Mutating a nanobody against ribosomal protein uL29

The target was large ribosomal subunit protein uL29: MTAKELRKMSREEREKLLSELRFELIRLRGLLASGSPIENPARLREVKKAIARILTINREESLKSR

The starting nanobody, numbered sequentially along its chain, was: QVQLVESGGGSVQAGGSLRLSCVASGDIFSIRAVGWFRQAPGKEREGVAALRIRSGLTYYADSVKGRFTVSLDNAKNTVYLQMNSLKPEDTALYYCAAAIFLPFGPLDESEYDYWGQGTQVTVSA

Predicted structure:
């Protein structure tokens, strides 16, 4: 999920996606904690990156509107 | 394991409408997204529309934006593709697909784990 794609979304759409990614993060962490071999660290890392990018973009938008 | 069954395909004249259905069964609570893909004869399969289950966010290919609408009926475990203002170039075999991990590219077929057998849509001039 690229920063370009995320910037095209509305703030409301990014908040919805953020909530979904946070749920996905909890689910992936639960699978790893249970010893499941079906998830790899790369997917967890990409979910964390997407969350961080959304938060950065949201902050940039808030600073511009001040 | 997830099973997907498409229906609602058929023949229609240009300007007409069709609604495709995708009924999911099996481990349906594992599904993170549903996508619609199509393959015309001699062409590569392409993403048409997708829906992220938890957020309800929808995504459309530029070629169908404004004409197609994807929606979900949770009570029936069914995802719909409403196709309006159909054109001959929409003629294709349409597939429903499900992802069990959240896709970052919702129209990227490589992110989808389970696939239906497809339903044919034919649009005559």
């Amino acid at each position: 999920m690229t920063a370009k794609e995320l910037r095209k979304m509305s703030r409301e759409e990014r908040e919805k996606l953020l909530s979904e990614l946070r749920f996905e993060l909890i689910r992936l962490r639960g699978l790893l904690a249970s010893g499941s071999p079906i998830e790899n660290p790369a997917r967890l890392r990409e979910v964390k990156k997407a969350i961080a990018r959304i938060l950065t973009i949201n902050r940039e938008e808030s600073l511009k509107s001040r | 394991q997830v099973q997907l069954v498409e229906s609602g395909g058929g023949s229609v004249q240009a300007g007409g409408s069709l609604r495709l259905s995708c009924v999911a069964s099996g481990d349906i609570f594992s599904i993170r997204a549903v996508g619609w893909f199509r393959q015309a004869p001699g062409k590569e399969r392409e993403g048409v529309a997708a829906l992220r289950i938890r957020s309800g966010l929808t995504y459309y290919a530029d070629s169908v934006k404004g004409r197609f609408t994807v929606s979900l009926d949770n009570a029936k475990n069914t995802v719909y593709l409403q196709m309006n203002s159909l054109k001959p170039e929409d003629t294709a075999l349409y597939y429903c697909a499900a992802a069990i991990f959240l896709p970052f590219g919702p129209l990227d077929e490589s992110e989808y784990d389970y696939w239906g057998q497809g339903t044919q849509v034919t649009v005559s001039a």

All structures and effects on binding described here were computed predictions, not measurements.

1. The first design carried L102→A in the binder's CDR3. The leucine had packed against target E20, L21 and E24, with backbone hydrogen bonds to E24 and R43. The predicted interaction was less favored than the parent's. Alanine kept those bonds but lost the packing, and in CDR2, R54 and S55 lost their backbone bonds to target E20. A methyl group was probably too small to fill the site.

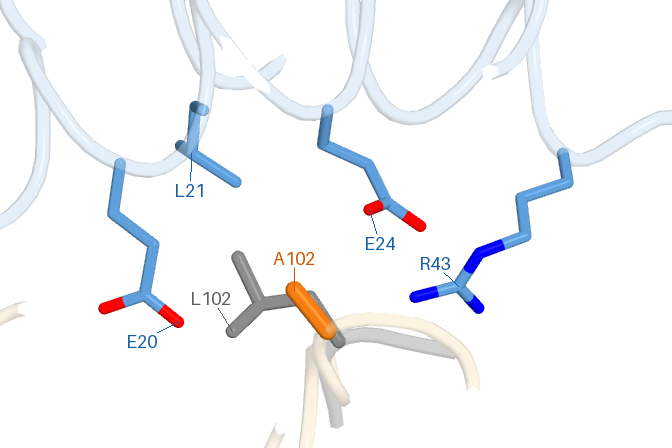
L102→A beside target E20, L21, E24 and R43, with the old side chain in gray, the new one in orange and target residues in blue. Each close-up shows one of several predicted models, with close polar atoms joined by dashes; the text follows the consensus of the predictions, so the two can differ.

2. R32→Y changed a CDR1 arginine that had rested on target E24 and R27, close to the positive charge of R27. Once it was introduced, the modelled interaction weakened sharply, and no reliable binding arrangement emerged. Tyrosine removed the like charge, but its rigid ring may have fitted poorly against these long, polar side chains.

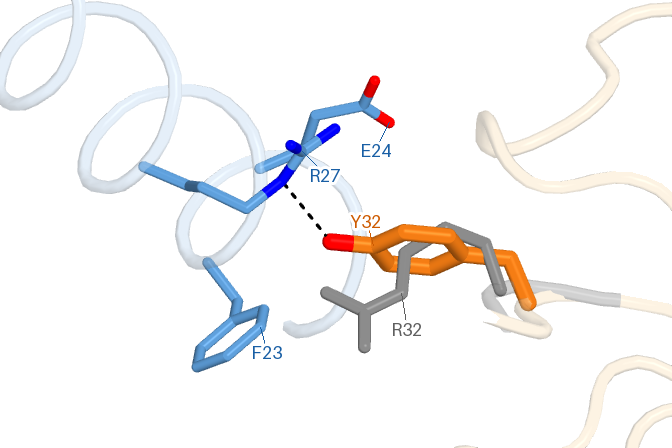
R32→Y near target F23, E24 and R27.

3. L102→I put an isomer in place of the CDR3 leucine lying on target E20, L21 and E24. This variant was predicted to bind less tightly than the parent. Isoleucine kept the same partners, and binder R32 gained a salt bridge to target E24, while binder R54 lost its backbone bond to E20. A small shift in seating was possible, but the contacts offered no clear explanation.

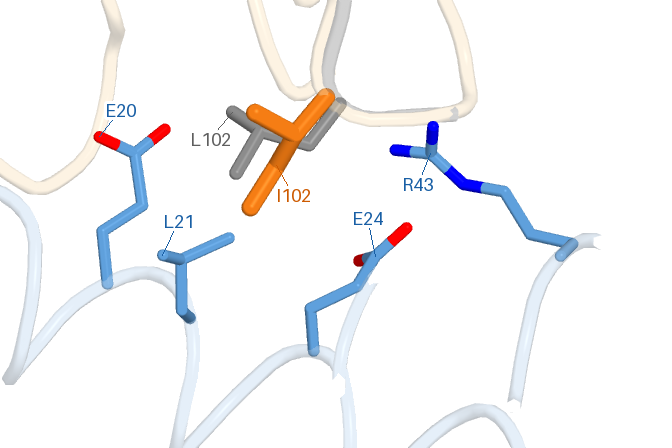
L102→I among target E20, L21, E24 and R43.

4. R52→H in CDR2 came together with L102→N. The arginine had packed on target L17 and E20, and the leucine on the adjoining E20, L21 and E24. Carrying the pair, the binder was expected to attach far less firmly, and it could not be placed with confidence. Shortening the arginine and putting an amide against L21 could each have been costly, but their effects could not be separated.

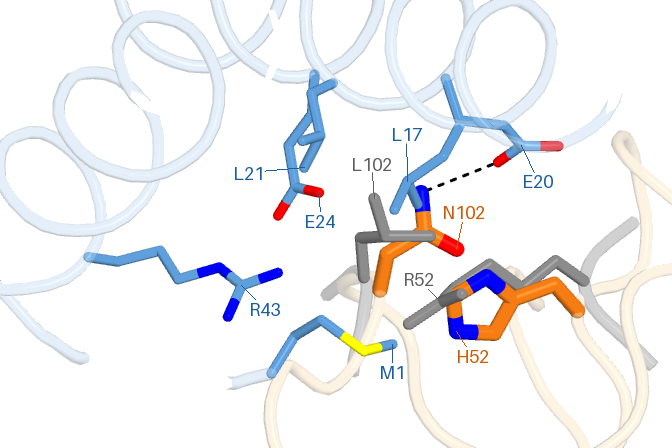
R52→H and L102→N, with target L17, E20, L21, E24 and R43.

5. This design combined R52→Y and Y59→V in CDR2. R52 had lain on target L17 and E20, whereas Y59 had only grazed target M9. The predicted interaction was essentially unaffected. Y52 took over the arginine's packing, and V59 made no lasting contact. Binder R54 traded packing on target E20 for a hydrogen bond to S19, and binder F104 moved from target M1 to L21 and R43. Neither the charge at 52 nor the ring at 59 seemed essential here. The pair was not kept.

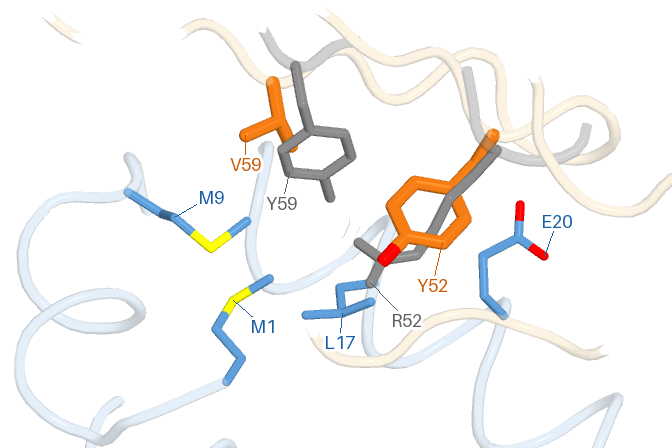
R52→Y and Y59→V, with target M1, M9, L17 and E20.

6. R54→K altered the CDR2 arginine that had packed on target E20 and F23 and made a backbone hydrogen bond to E20. With lysine in place, the computed interaction persisted much as before, and the parent stayed. Lysine reproduced the arginine's contacts, suggesting that either long, positive side chain suited this acidic and aromatic patch.

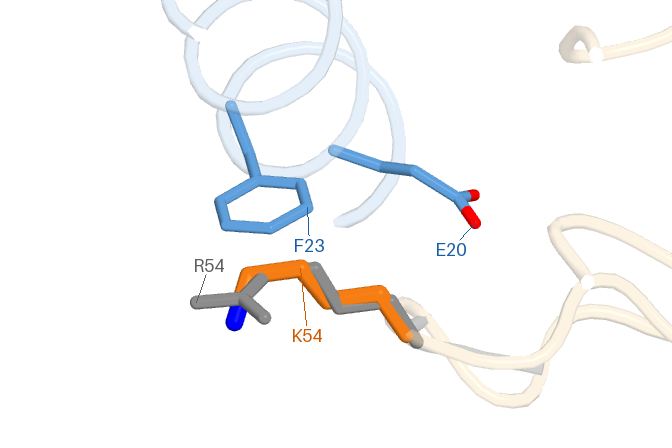
R54→K against target E20 and F23.

7. L102→V was paired with G105→T in CDR3. The leucine had covered target E20, L21 and E24, while the glycine had no consistent partner. The variant was predicted to bind more tightly and became the parent. Valine kept the packing and the backbone bonds to target E24 and R43, and T105 just brushed target E5. Binder R32 gained a salt bridge to E24, while R54 and S55 lost backbone bonds to target E20. Valine may have fitted more snugly, or threonine may have stiffened the loop; neither was tested alone.

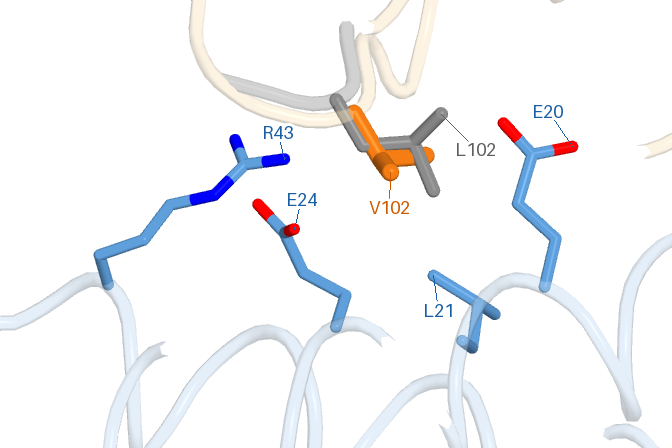
L102→V beside target E20, L21, E24 and R43.

8. R54→Y in CDR2 was combined with P103→D in CDR3. The arginine had lain across target E20 and F23, and the proline had made only glancing contact with target R43. Carrying these mutations, the binder was expected to attach much less firmly, with no dependable placement on the target. Losing the positive charge beside E20, or the proline's restraint on the loop, could have been responsible.

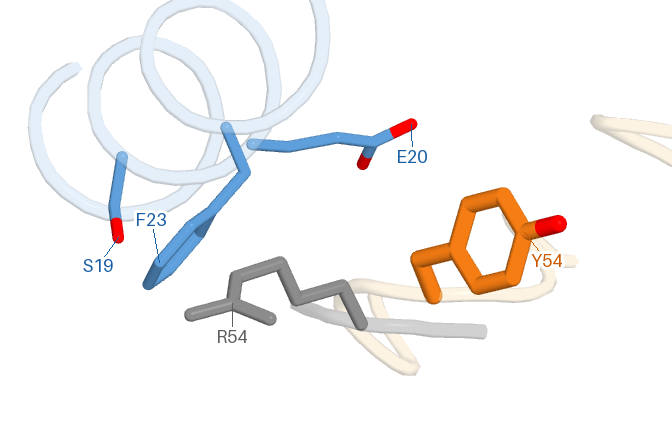
R54→Y near target S19, E20 and F23.

9. V102→T and F104→L were introduced together in CDR3. Valine had packed on target E20, L21 and E24, and phenylalanine on M1, R43, E46 and V47. The predicted interaction was about as favorable as the parent's, and the pair was set aside. Threonine, shaped like valine, kept its contacts and added a hydrogen bond to E24, whereas leucine reached only E46. Binder F101 picked up target R27, and binder E111 formed a salt bridge with target R43. These gains may have offset the lost packing.

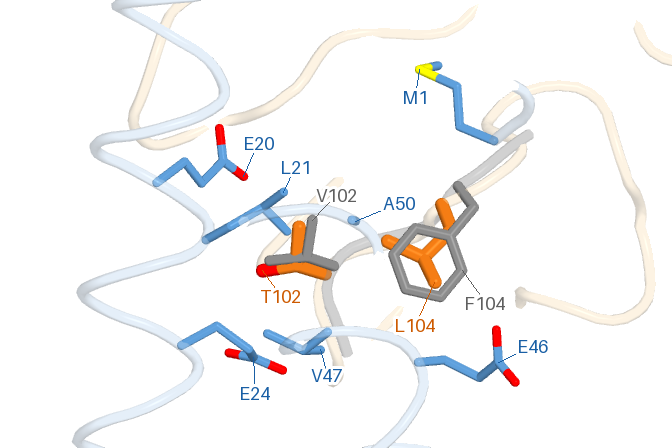
V102→T and F104→L, with target M1, E20, L21, E24, E46 and V47.

10. P103→W accompanied F104→L. The proline had sat at the edge of target R43, and the phenylalanine against M1, R43, E46 and V47. Once both were introduced, the modelled interaction weakened greatly, leaving no trustworthy complex. Leucine had been tolerated in design 9, albeit alongside T102, so suspicion fell on the tryptophan. Proline may have mattered more for the shape of CDR3 than for direct contact.

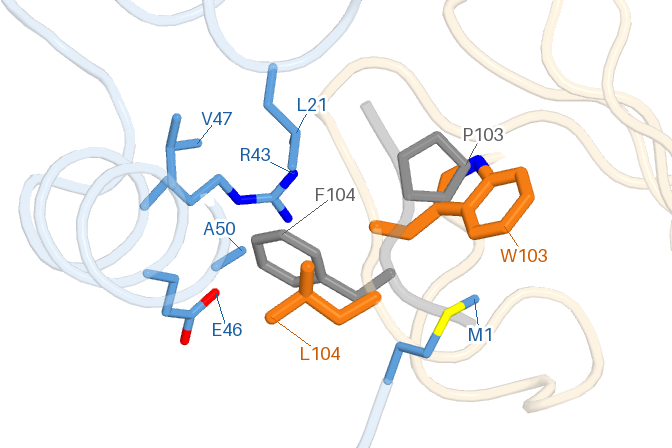
P103→W and F104→L, with target M1, L21, R43, E46 and V47.

11. V102→M lengthened the CDR3 side chain resting on target E20, L21 and E24. The variant was predicted to bind about as tightly as the parent, which was retained. Methionine preserved that packing and the backbone bonds to E24 and R43. The site apparently accepted a longer, flexible, uncharged chain without rewarding it.

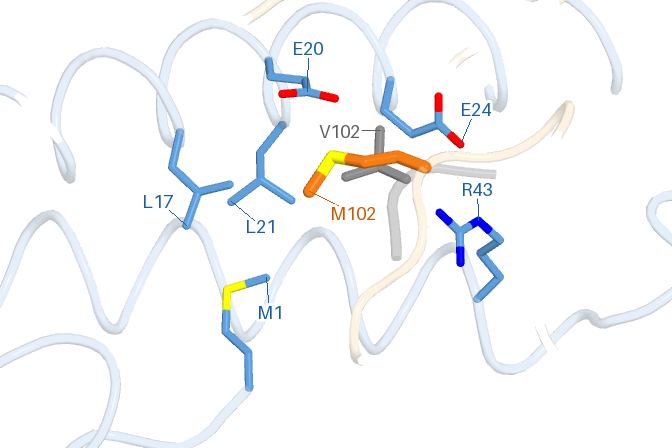
V102→M among target L17, E20, L21, E24 and R43.

12. F104→W enlarged the CDR3 ring that had packed on target M1, R43, E46 and V47. Carrying tryptophan, the binder was expected to attach far less firmly. The new residue hydrogen-bonded to the backbone of target M1 and packed on M1, L6 and A50, but left R43, E46 and V47. The indole was probably too large for the original site, and its new contacts did not compensate.

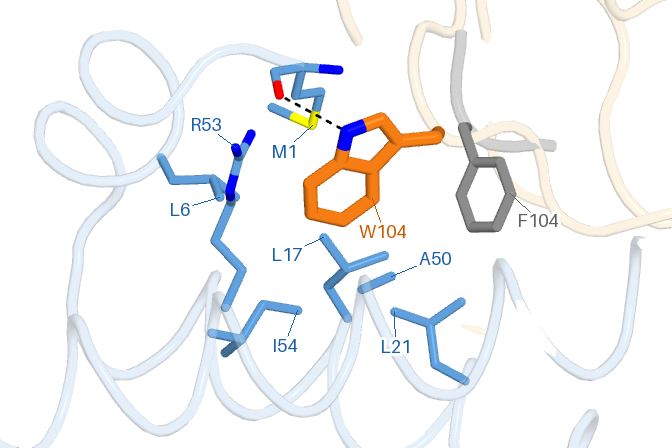
F104→W, with target M1, L6, L17, L21 and A50.

13. R32→Q changed the CDR1 arginine, which in this parent formed a salt bridge with target E24 but also lay against the positive R27. The predicted interaction was more favorable, and this design became the parent. Glutamine gave up the salt bridge and kept the packing on R27. Relief of charge repulsion probably outweighed the lost ion pair, and unlike tyrosine, glutamine removed the charge while remaining slender and flexible.

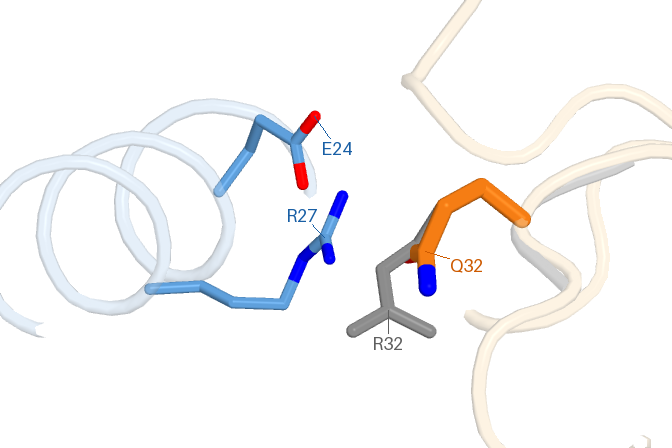
R32→Q next to target E24 and R27.

14. F104→M replaced the CDR3 ring, then in contact with target M1, E46 and V47. With methionine introduced, the computed interaction strengthened, and the mutation was carried forward. M104 packed on M1 and E46 but not V47. Binder L57 also lost contact with target K16, and binder V102 with target L21. A flexible hydrophobic chain may have settled more easily than a ring, though the thinner contacts did not themselves explain the gain.

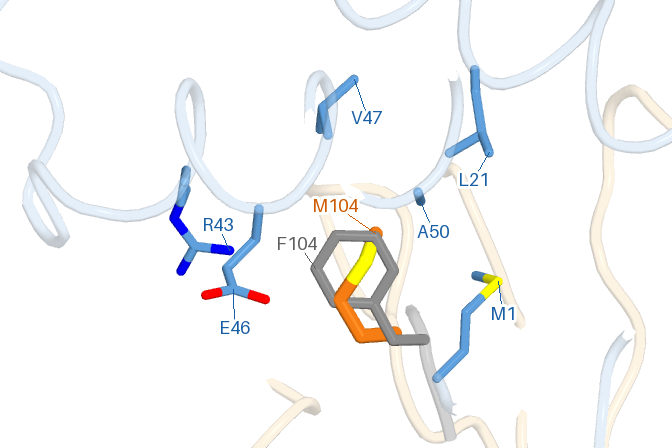
F104→M, with target M1, R43, E46 and V47.

15. R54→H and L57→Y were made together in CDR2. The arginine had packed on target E20 and F23, and the leucine on E13 and L17. The variant was predicted to bind far less tightly than the parent. The binder shifted on the target, leaving H54 on F23 alone and Y57 on K16. Binder R52 lost target L17 and its salt bridge to E20, and S55 lost K16, although M104 reached target A50. Either mutation could have unseated CDR2.

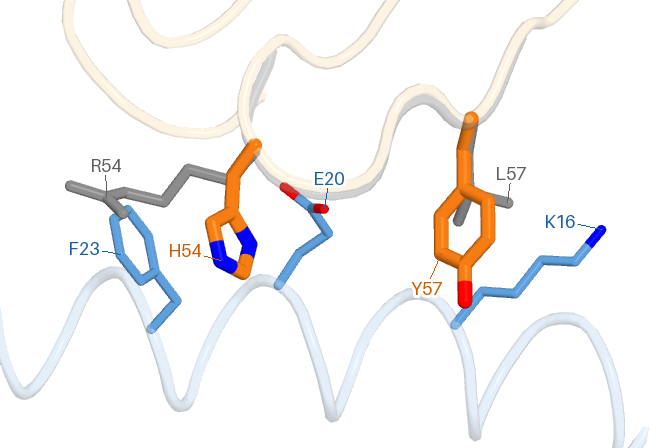
R54→H and L57→Y, with the old binder laid onto the new pose beside target K16, E20 and F23.

16. R54→E reversed the charge of the CDR2 residue lying on target E20 and F23. Carrying glutamate, the binder was expected to attach much less firmly, and its position became uncertain. Repulsion from E20 was the likely cause, consistent with lysine having been tolerated here.

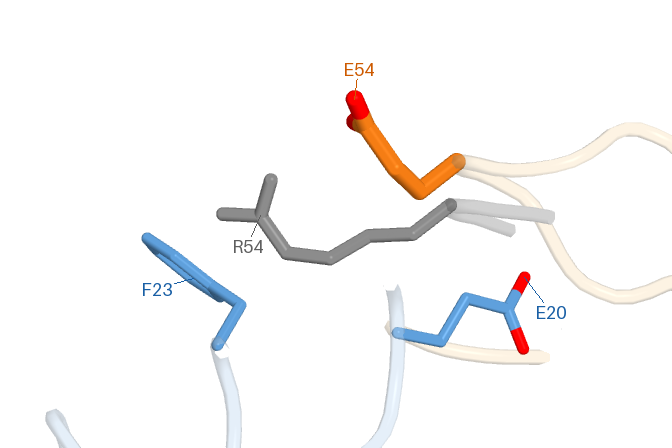
R54→E near target E20 and F23.

17. L57→I altered the branching of the CDR2 side chain on target E13 and L17. The predicted interaction was largely unaffected, so the parent stood. Isoleucine kept these partners and also reached target M9. An aliphatic residue of the same size seemed to serve equally well, with no evident benefit from the extra contact.

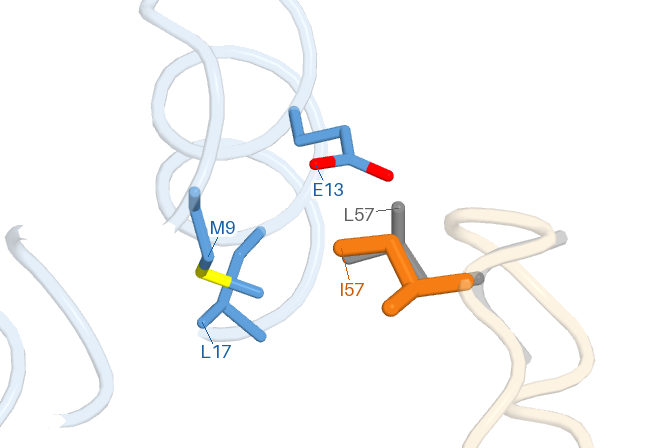
L57→I against target M9, E13 and L17.

18. L57→W put an indole where the leucine had met target E13 and L17. Once it was introduced, the modelled interaction weakened markedly, and no convincing complex formed. The ring probably crowded CDR2 against the target helix, an interpretation that also fitted the shift in the design containing Y57.

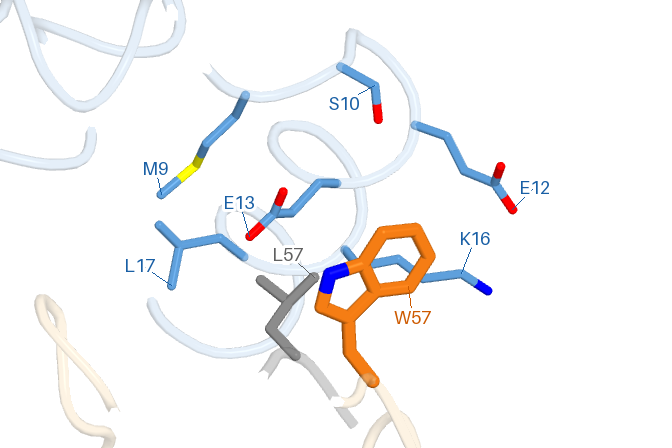
L57→W, with target M9, E13, K16 and L17.

19. V102→R replaced the CDR3 valine that packed on target E20 and E24 and made a backbone hydrogen bond to E24. This variant was predicted to bind far less tightly than the parent, and its docking was unresolved. The flanking glutamates might have welcomed a positive charge, but a bulky guanidinium was probably hard to bury beside target L21 and near R43.

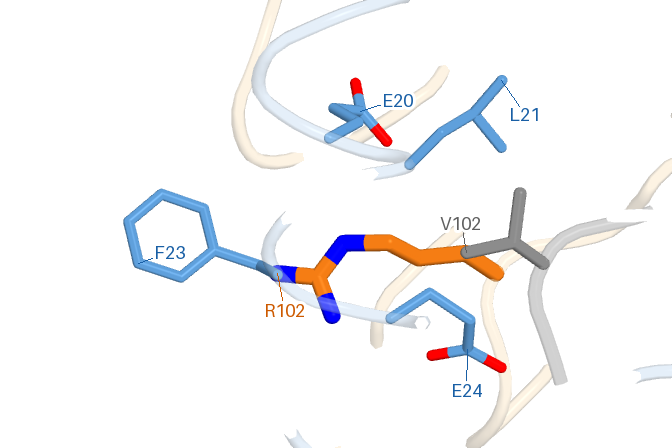
V102→R among target E20, L21, F23 and E24.

The best design overall was design 14, carrying R32→Q, L102→V, F104→M and G105→T. Its interface was modelled with confidence, and it was predicted to bind far better than the starting nanobody.

Its sequence was: QVQLVESGGGSVQAGGSLRLSCVASGDIFSIQAVGWFRQAPGKEREGVAALRIRSGLTYYADSVKGRFTVSLDNAKNTVYLQMNSLKPEDTALYYCAAAIFVPMTPLDESEYDYWGQGTQVTVSA

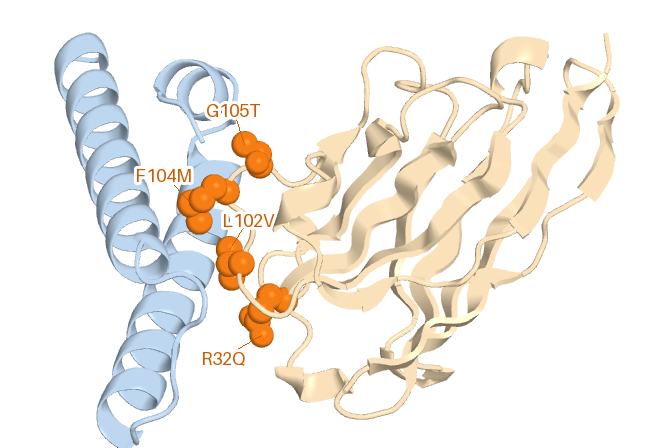
The final complex, with the target in pale blue, the binder in pale orange and side chains that differ from the start as orange spheres.

The predictions favored a binder that laid CDR2 and CDR3 across a largely helical face of uL29. In CDR3, the I100 backbone bonded to target R27 and F101 packed on L28 and R43, though neither binder residue was varied. Position 102, on target E20 and E24, suited an uncharged side chain: valine, methionine, or threonine alongside L104. Alanine and arginine were disfavored, as was isoleucine for unclear reasons. Position 104, by target M1 and E46, did best with methionine and poorly with tryptophan. Keeping P103 looked prudent, although it was only changed in pairs, and T105 was never assessed alone.

In CDR2, R52 and S55 held target E20, with tyrosine tolerated at 52 in one paired design. The predictions favored a long, positive side chain at 54 for target E20 and F23, and leucine or isoleucine at 57 for E13 and L17. In CDR1, neutral, flexible glutamine at 32 best suited target R27. The main things to avoid were like charges facing target R27 or E20, and bulky rings at binder positions 32 and 57.